# Computational notebook: a minibinder against a DUF5615 domain-containing protein

The target was a DUF5615 domain-containing protein from Archaea.

Target sequence: MKCKFFCDENITKKLHNTIKNYGFQVDSVRNRKIFGIRNGDLIALLNSENFILITFDKDFLEQKYTVRQGIIIIDVNPNRDEFTIPLFERFLDLLKKDKIDCTNKKIVLNQEFLSNFD

Starting minibinder sequence: MTETQAVEIGPGHWLDLDFNIRGYDPVTKSYLVDVSAYDLDNDDAEPVVFEVIIPVPENVSNAELMRRTQDAAVRKYFELKNQ

Predicted complex (target, then binder):
């Protein structure tokens, strides 16, 4: 798969592994043991290594945070794996079908976003 | 509610803990938490999955709940590994 994902510190390992099992490259703050990394330093890493960011943190909507490969902000309520993982799997299915291009985008991922696709 | 934490359990040895808080049991006055404990230093290892019961007031702060849950999870993890 061409897309590479990078999980922010609060993304569960179960979701991380779901992405891996879909066949995407995926890494994380916790796997790299860069705990407490500042947002600016994280952005620099993501752009140098061409990762798409996965996060819960809406601070990344701010204009100063630019990730060339894209930012996926998970917006699920309640914030539970039983709701987050199926939502993310639908997103990954669309990505595999080339229905979504994350490049230079900030995607707020929720049911409403996905409702725009079949 | 799902929470995730990394905790060092030995020099250079980390666990990645996924917590799924199922809710508060008013009879036992405890939070019920499902735990998946991943060996952060071995991606191929299967997670150790278990429950912990955290006796605290329902209105406990999230920070205190997470601290107590982490402590209980680490203890339970080692208890299971020593069986």
């Amino acid at each position: 798969m061409k897309c590479k994902f990078f999980c922010d510190e609060n993304i569960t390992k179960k979701l991380h592994n779901t992405i891996k099992n879909y066949g995407f490259q995926v890494d994380s703050v916790r796997n790299r043991k860069i705990f407490g990394i500042r947002n600016g330093d994280l952005i620099a890493l993501l752009n140098s290594e061409n990762f798409i960011l996965i996060t819960f943190d809406k601070d990344f909507l701010e204009q100063k945070y630019t990730v060339r490969q894209g930012i996926i902000i998970i917006d699920v309520n309640p914030n539970r794996d039983e709701f987050t993982i199926p939502l993310f799997e639908r997103f990954l299915d669309l990505l595999k079908k080339d229905k979504i291009d994350c490049t230079n985008k900030k995607i707020v991922l929720n049911q409403e976003f996905l409702s725009n696709f079949d | 509610m799902t929470e995730t934490q990394a905790v060092e359990i030995g020099p250079g040895h980390w666990l990645d803990l996924d917590f799924n808080i199922r809710g508060y049991d008013p009879v036992t006055k405890s939070y019920l938490v499902d735990v998946s404990a991943y060996d952060l230093d071995n991606d191929d290892a299967e997670p150790v999955v278990f429950e912990v019961i955290i006796p605290v007031p329902e209105n406990v702060s999230n920070a205190e709940l997470m601290r107590r849950t982490q402590d209980a999870a680490v203890r339970k993890y080692f208890e299971l590994k020593n069986q």

The structures and outcomes reported here were all computed; none was measured in a laboratory.

## 1. N20D

Judged against the parent sequence, here the starting design, the N20D variant's hold on the target was predicted to be far firmer, and the mutation was carried forward. Position 20 lies on the binder's strand 2, facing the target's R80. N20 had made an H-bond to R80, whereas D20 formed a salt bridge with it. The likely reason was charge: an acid can pair with the positive R80 in a way that a neutral amide cannot.

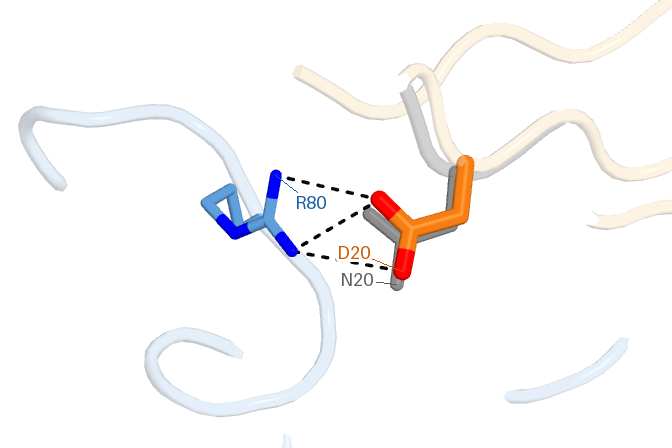
Close-up of N20D with the target's R80; the old side chain is gray, the new one orange and the target blue. Dashes in these pictures mark polar contacts in a single prediction; the discussion ignores those that don't recur across predictions.

## 2. D43W

The interface of D43W with the target was predicted to be far worse than that of the parent sequence, so D43 stayed. This residue sits in a binder loop, where its acid had formed salt bridges with the target's K13 and K20. W43 could not be placed reliably against the target. Tryptophan is large and carries no charge, so it probably failed to replace an acid that had answered two lysines.

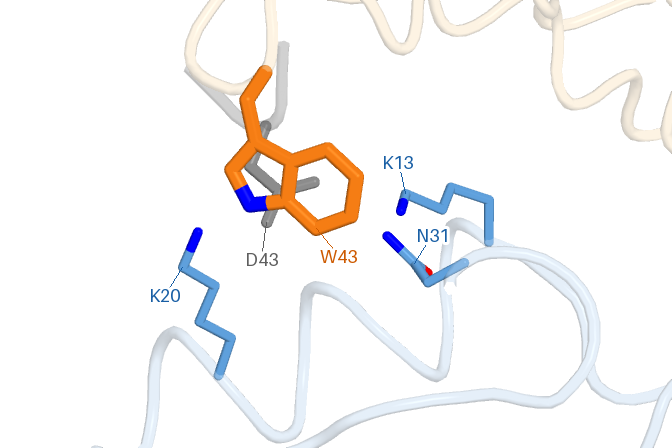
Close-up of D43W, laid onto the earlier design's pose, with the target's K13, K20 and N31.

## 3. D16N/D18T

D16N/D18T vs. the parent sequence: far weaker, by prediction, and neither mutation was kept. Both residues lie on the binder's strand 2. D16 had packed against the target's K13 and R30 and formed a salt bridge with R30. D18 had packed against T12 and K13, and its side chain had made H-bonds to the backbone of K13 and K14, despite sitting near the like-charged D81. Neither new side chain settled into a dependable position. Two negative charges left a largely positive patch, which may explain the loss, but this variant could not divide the blame.

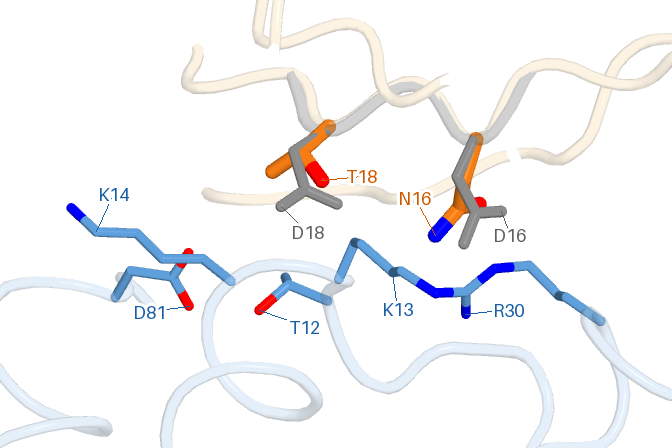
Close-up of D16N/D18T, laid onto the earlier design's pose, with the target's T12, K13, K14, R30 and D81.

## 4. M1E

When M1E was introduced, the complex with the target was predicted to be weaker, and M1 was retained. Position 1 begins the binder's strand 1, at the fringe of the interface. M1 had only grazed the target's N79 and R80, and E1 did the same. An acid near R80 might have been expected to help, but no salt bridge appeared. The contacts did not account for the decline.

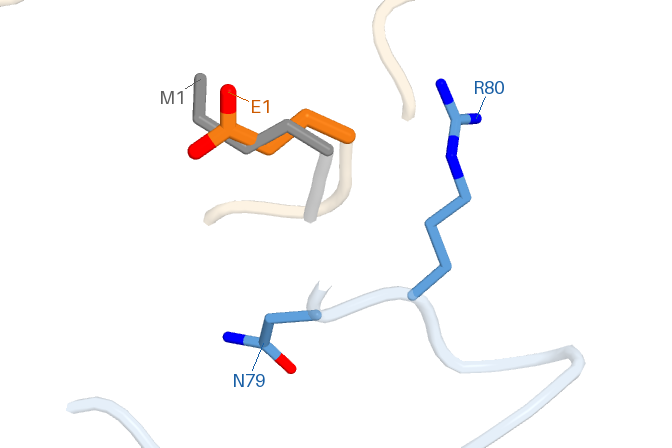
Close-up of M1E with the target's N79 and R80.

## 5. A6E/L40H

Following A6E/L40H, this binder was predicted to bind the target far less tightly, and the parent sequence was unchanged. A6, on the binder's strand 1, had packed against the target's R30 and F35. L40, in a loop, had rested on R30 and N31. Neither E6 nor H40 was given a trustworthy placement. Both replacements are more polar than the residues they displaced, which may have cost nonpolar contact, but the two effects could not be separated here.

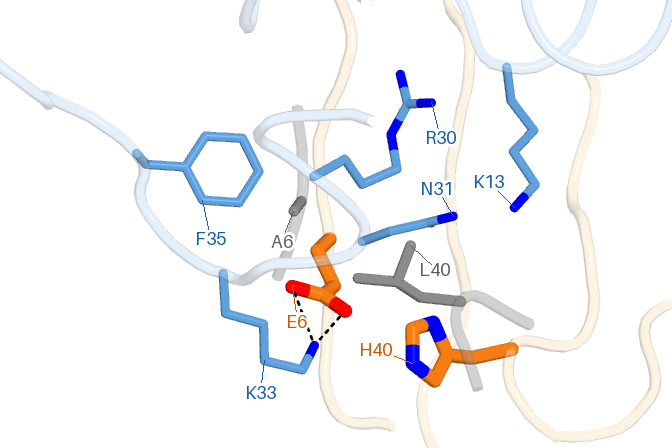
Close-up of A6E/L40H with the target's K13, R30, N31, K33 and F35.

## 6. D41N

Judged against the parent sequence, the D41N variant's hold on the target was predicted to be far looser, so D41 remained. The residue sits in the same binder loop as L40 and D43, and had formed a salt bridge with the target's K33. N41 had no well-defined position at the interface. Asparagine is close to aspartate in size but neutral, so the missing charge opposite K33 was the probable cause.

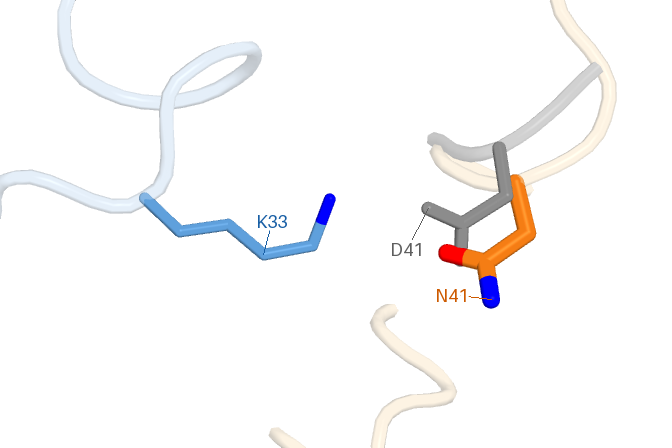
Close-up of D41N with the target's K33.

## 7. D16N

The interface of D16N with the target was predicted to be far worse than that of the parent sequence, and D16 was kept. This variant tested one half of the earlier strand 2 pair on its own. D16 had packed against the target's K13 and R30 and formed a salt bridge with R30; N16 could not be positioned with any certainty. Losing the negative charge beside two basic residues probably mattered most. D16N alone was thus enough for a large predicted loss, while the share due to D18T stayed unknown.

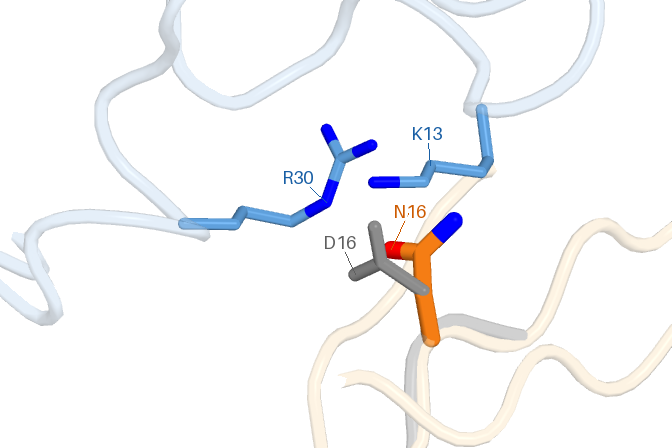
Close-up of D16N, laid onto the earlier design's pose, with the target's K13 and R30.

## 8. A6Y/D43E

A6Y/D43E vs. the parent sequence: far weaker, by prediction, and both mutations were dropped. On strand 1, A6 had packed against the target's R30 and F35. In the loop, D43 had formed salt bridges with K13 and K20. Neither Y6 nor E43 was modelled in a reliable place. Both new side chains are larger than the old ones, and E43 kept the negative charge, so size may have been the problem. Which mutation did the harm was not resolved.

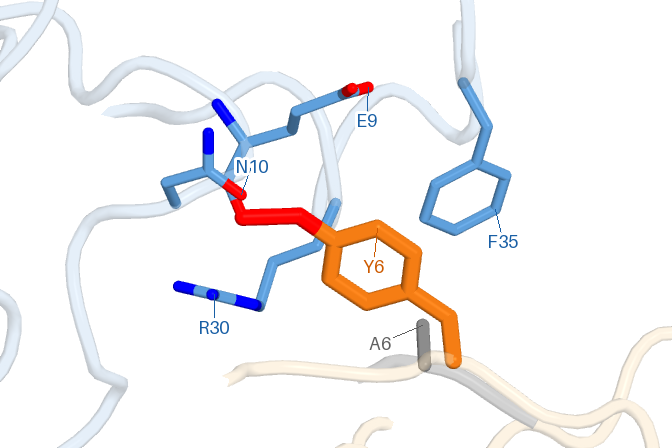
Close-up of A6Y with the target's E9, N10, R30 and F35.

## 9. A6L

When A6L was introduced, the complex with the target was predicted to be far weaker, and A6 was kept. Here the strand 1 position was changed alone. A6 had packed closely on the target's R30 and F35, but L6 found no dependable arrangement there. Leucine is nonpolar like alanine and considerably bulkier, so the likely difficulty was room rather than polarity. The same reading would fit glutamate and tyrosine at this position, although each had been tried alongside a second mutation.

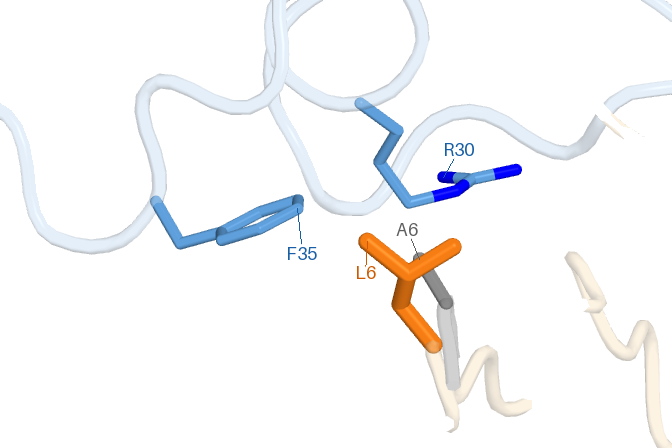
Close-up of A6L with the target's R30 and F35.

## 10. T2N

Following T2N, this binder was predicted to bind the target more tightly, and the mutation joined N20D in the parent sequence. Position 2 is on the binder's strand 1. T2 had packed on the target's T12 and shared a backbone-to-backbone H-bond with N79. N2 instead packed on R80 and D81, and its side chain made an H-bond to the backbone of D81. Elsewhere, the backbone of the binder's L40 gained an H-bond to N31. Asparagine's polar amide probably suited this edge, where it could bond to the target's backbone.

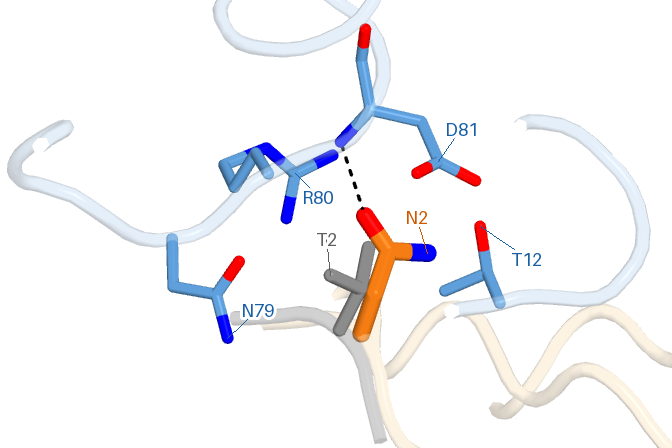
Close-up of T2N with the target's T12, N79, R80 and D81.

## 11. R22D

Judged against the parent sequence, the R22D variant's hold on the target was predicted to be looser, so R22 stayed. On the binder's strand 2, R22 had placed a positive charge near the target's R80. D22 replaced that repulsion with a salt bridge, while the L40 backbone lost its H-bond to N31. The new salt bridge would suggest a gain, so the local contacts did not explain the result. One possibility is that D20 already met R80's need for an acid.

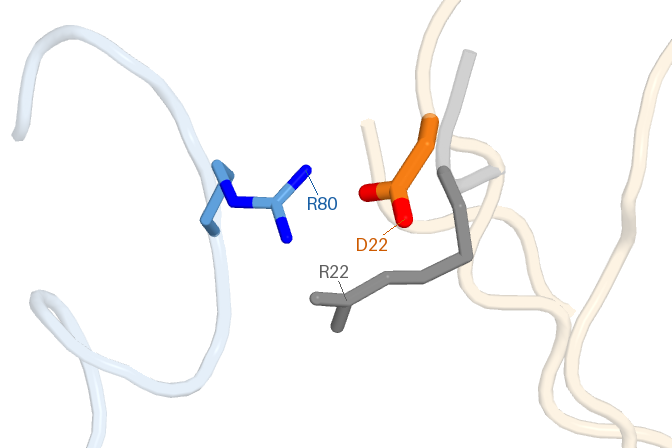
Close-up of R22D with the target's R80.

## 12. P55D

The interface of P55D with the target was predicted to be about equal to that of the parent sequence, and P55 was retained. Position 55 is on the binder's strand 4, away from the target. Neither P55 nor D55 made a lasting contact with it. With no target residue to answer, the added negative charge probably had little to act on.

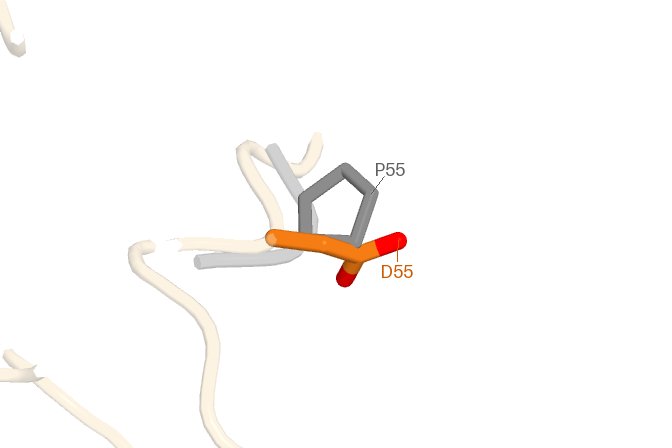
Close-up of P55D, with no target residue close enough to be drawn.

## 13. M1P

M1P vs. the parent sequence: weaker, by prediction, so M1 was kept. At the start of strand 1, P1 grazed the target's N79 and R80 much as M1 had. The changes lay nearby. The binder's N2 left D81 and packed on T12, while T4 gained H-bonds to R30 and to the backbone of E9. The L40 backbone lost its H-bond to N31. These gains and losses pointed in different directions, and the contacts gave no clear reason for the decline.

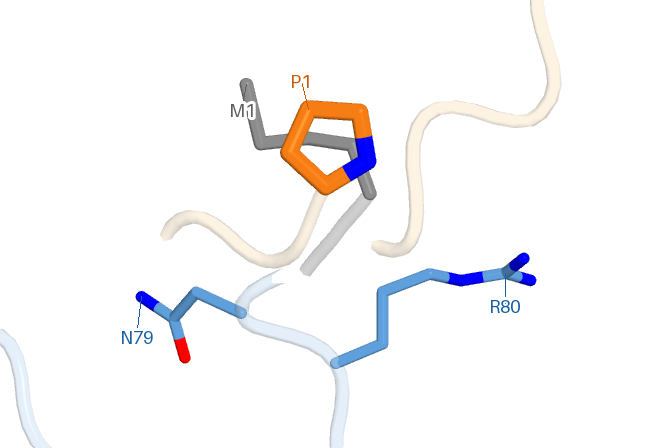
Close-up of M1P with the target's N79 and R80.

## 14. N62Q

When N62Q was introduced, the complex with the target was predicted to be essentially no different, and N62 remained. Position 62 is on the binder's helix 1, and neither side chain touched the target steadily. Glutamine is simply a longer amide than asparagine, so a neutral result was plausible for a conservative change outside the interface.

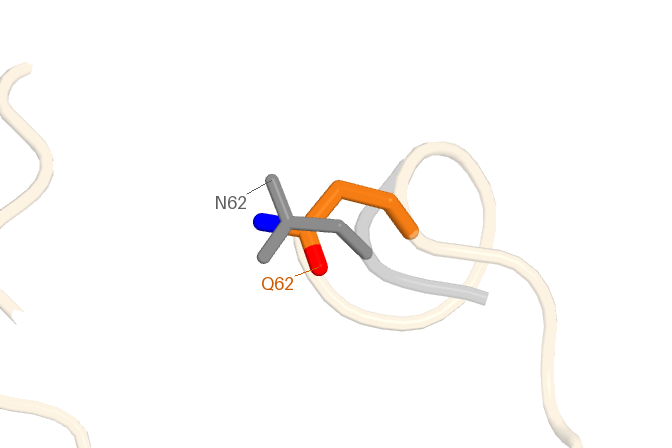
Close-up of N62Q, with no target residue close enough to be drawn.

## 15. R22K

Following R22K, this binder was predicted to bind the target about as tightly as the parent sequence, which kept R22. On strand 2, K22 left a positive charge near the target's R80, just as R22 had. The binder's N2 no longer packed on R80, but that shift came with no clear change in the prediction. Keeping the same charge probably explains why so little happened.

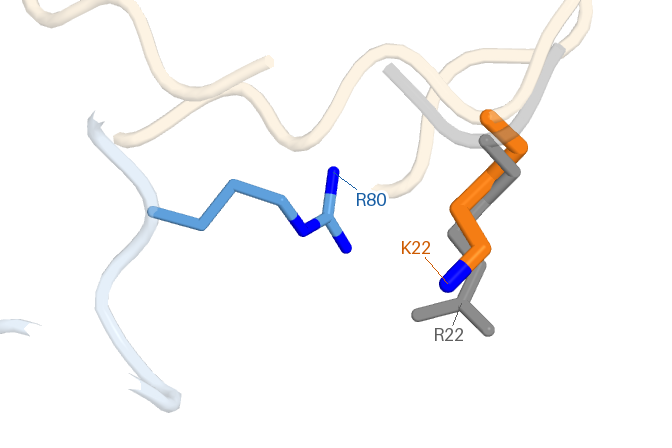
Close-up of R22K with the target's R80.

## 16. Q5K/Q70H

Judged against the parent sequence, the Q5K/Q70H variant's hold on the target was predicted to be firmer, and both mutations were carried forward. Position 5 is on the binder's strand 1, where Q5 and K5 alike came only marginally near the target's R30. Position 70 is on helix 1, with no lasting target contact before or after. Elsewhere, T4 began packing on N10 and N2 stopped packing on R80. These small shifts did not explain the improvement, and the pair was never split.

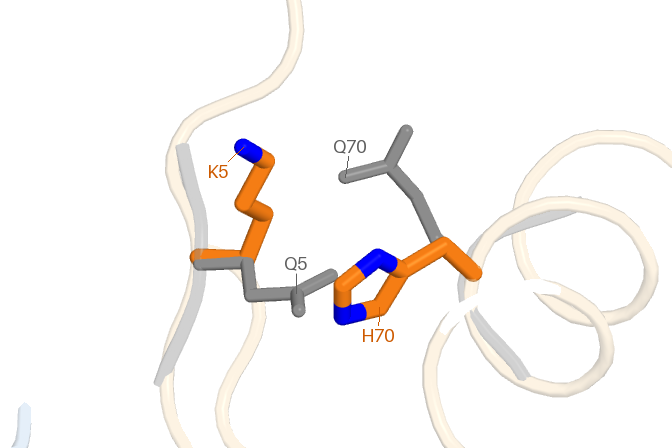
Close-up of Q5K/Q70H, with no target residue close enough to be drawn.

## 17. D20E/D43I

The interface of D20E/D43I with the target was predicted to be far worse than that of the parent sequence, so D20 and D43 stayed. On strand 2, D20 had formed a salt bridge with the target's R80. In the loop, D43 had formed salt bridges with K13 and K20 and packed on K20. Neither replacement was modelled in a trustworthy position. I43 removed a charge that had faced two lysines, a probable cost, but the joint change left each mutation's share open.

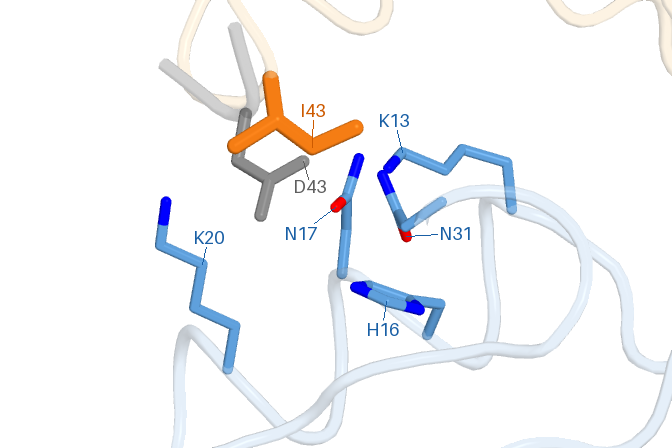
Close-up of D43I, laid onto the earlier design's pose, with the target's K13, H16, N17, K20 and N31.

## 18. D20E

D20E vs. the parent sequence: far weaker, by prediction, and D20 was kept. Tested alone, E20 retained the salt bridge with the target's R80 but also came near the like-charged E82. Glutamate is longer than aspartate, and that extra reach probably brought the unfavorable neighbor into play. D20E by itself could therefore produce a large predicted loss; what D43I had added remained unknown.

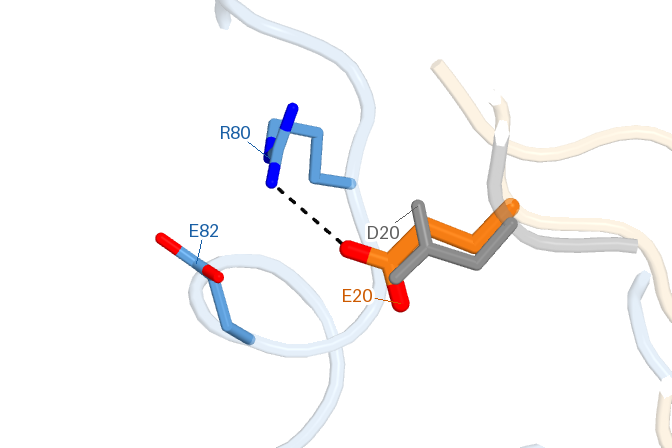
Close-up of D20E with the target's R80 and E82.

## 19. D18N

When D18N was introduced, the complex with the target was predicted to be weaker, and D18 was retained. On strand 2, N18 kept an H-bond to the backbone of the target's K13 but lost the one to K14, along with its packing on T12 and K13. Removing the charge also removed the repulsion from D81, yet the balance was still unfavorable, probably because an acid suited the neighboring lysines better. Nearby, N2 moved off D81 and made contacts with T12, N79 and R80, T4 left N10, and D16 no longer packed on K13.

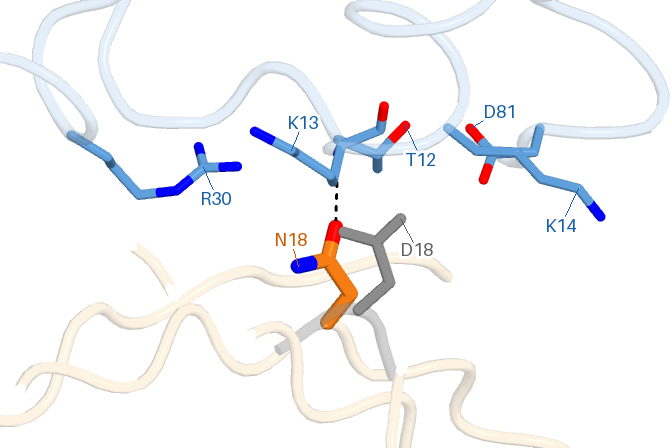
Close-up of D18N with the target's T12, K13, K14, R30 and D81.

## Final sequence

The best design was the parent sequence carrying T2N, Q5K, N20D and Q70H, predicted to be far better than the starting design.

Final minibinder sequence: MNETKAVEIGPGHWLDLDFDIRGYDPVTKSYLVDVSAYDLDNDDAEPVVFEVIIPVPENVSNAELMRRTHDAAVRKYFELKNQ

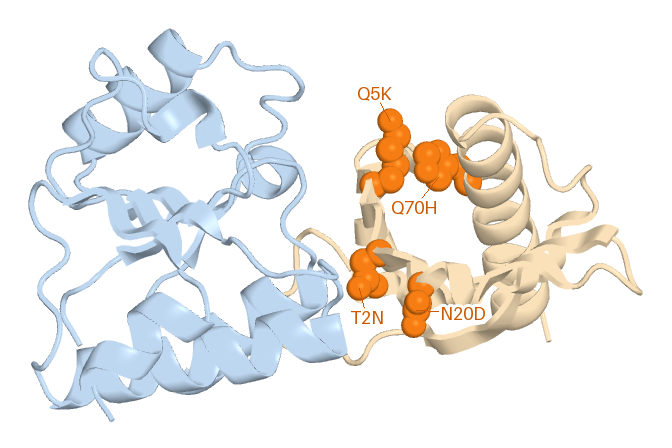
The whole final complex, with the target pale blue, the binder pale orange and the side chains that differ from the start shown as orange spheres.

## What this target wants from a binder

The predictions favored a row of aspartates facing the target's basic residues: D16 for R30, D20 for R80, D41 for K33, and D43 for K13 and K20. Charge alone was not enough. D20E kept its salt bridge and still fared far worse, so the shorter acid was preferred there. D18 also favored an acid, bonding to the backbone of K13 and K14. At D43, tryptophan alone was strongly disfavored, while glutamate and isoleucine were tried only in pairs.

At position 6, beside R30 and F35, the predictions favored a small side chain. Leucine alone was far worse, and the variants containing tyrosine or glutamate agreed. Position 2 favored asparagine, which could reach the backbone of D81. W14, packed on K33 and F35, and Y38, packed on K13, belonged to the modelled interface but were never varied. L40 was changed only together with A6, so its own importance stayed uncertain.

The predictions advised against neutralizing the aspartates, enlarging A6 or replacing M1 with glutamate or proline. They also gave no support for adding a second acid near R80 at position 22. Changes away from the interface were neutral at P55 and N62, while Q5K and Q70H helped only as an untested pair, for reasons the contacts did not reveal.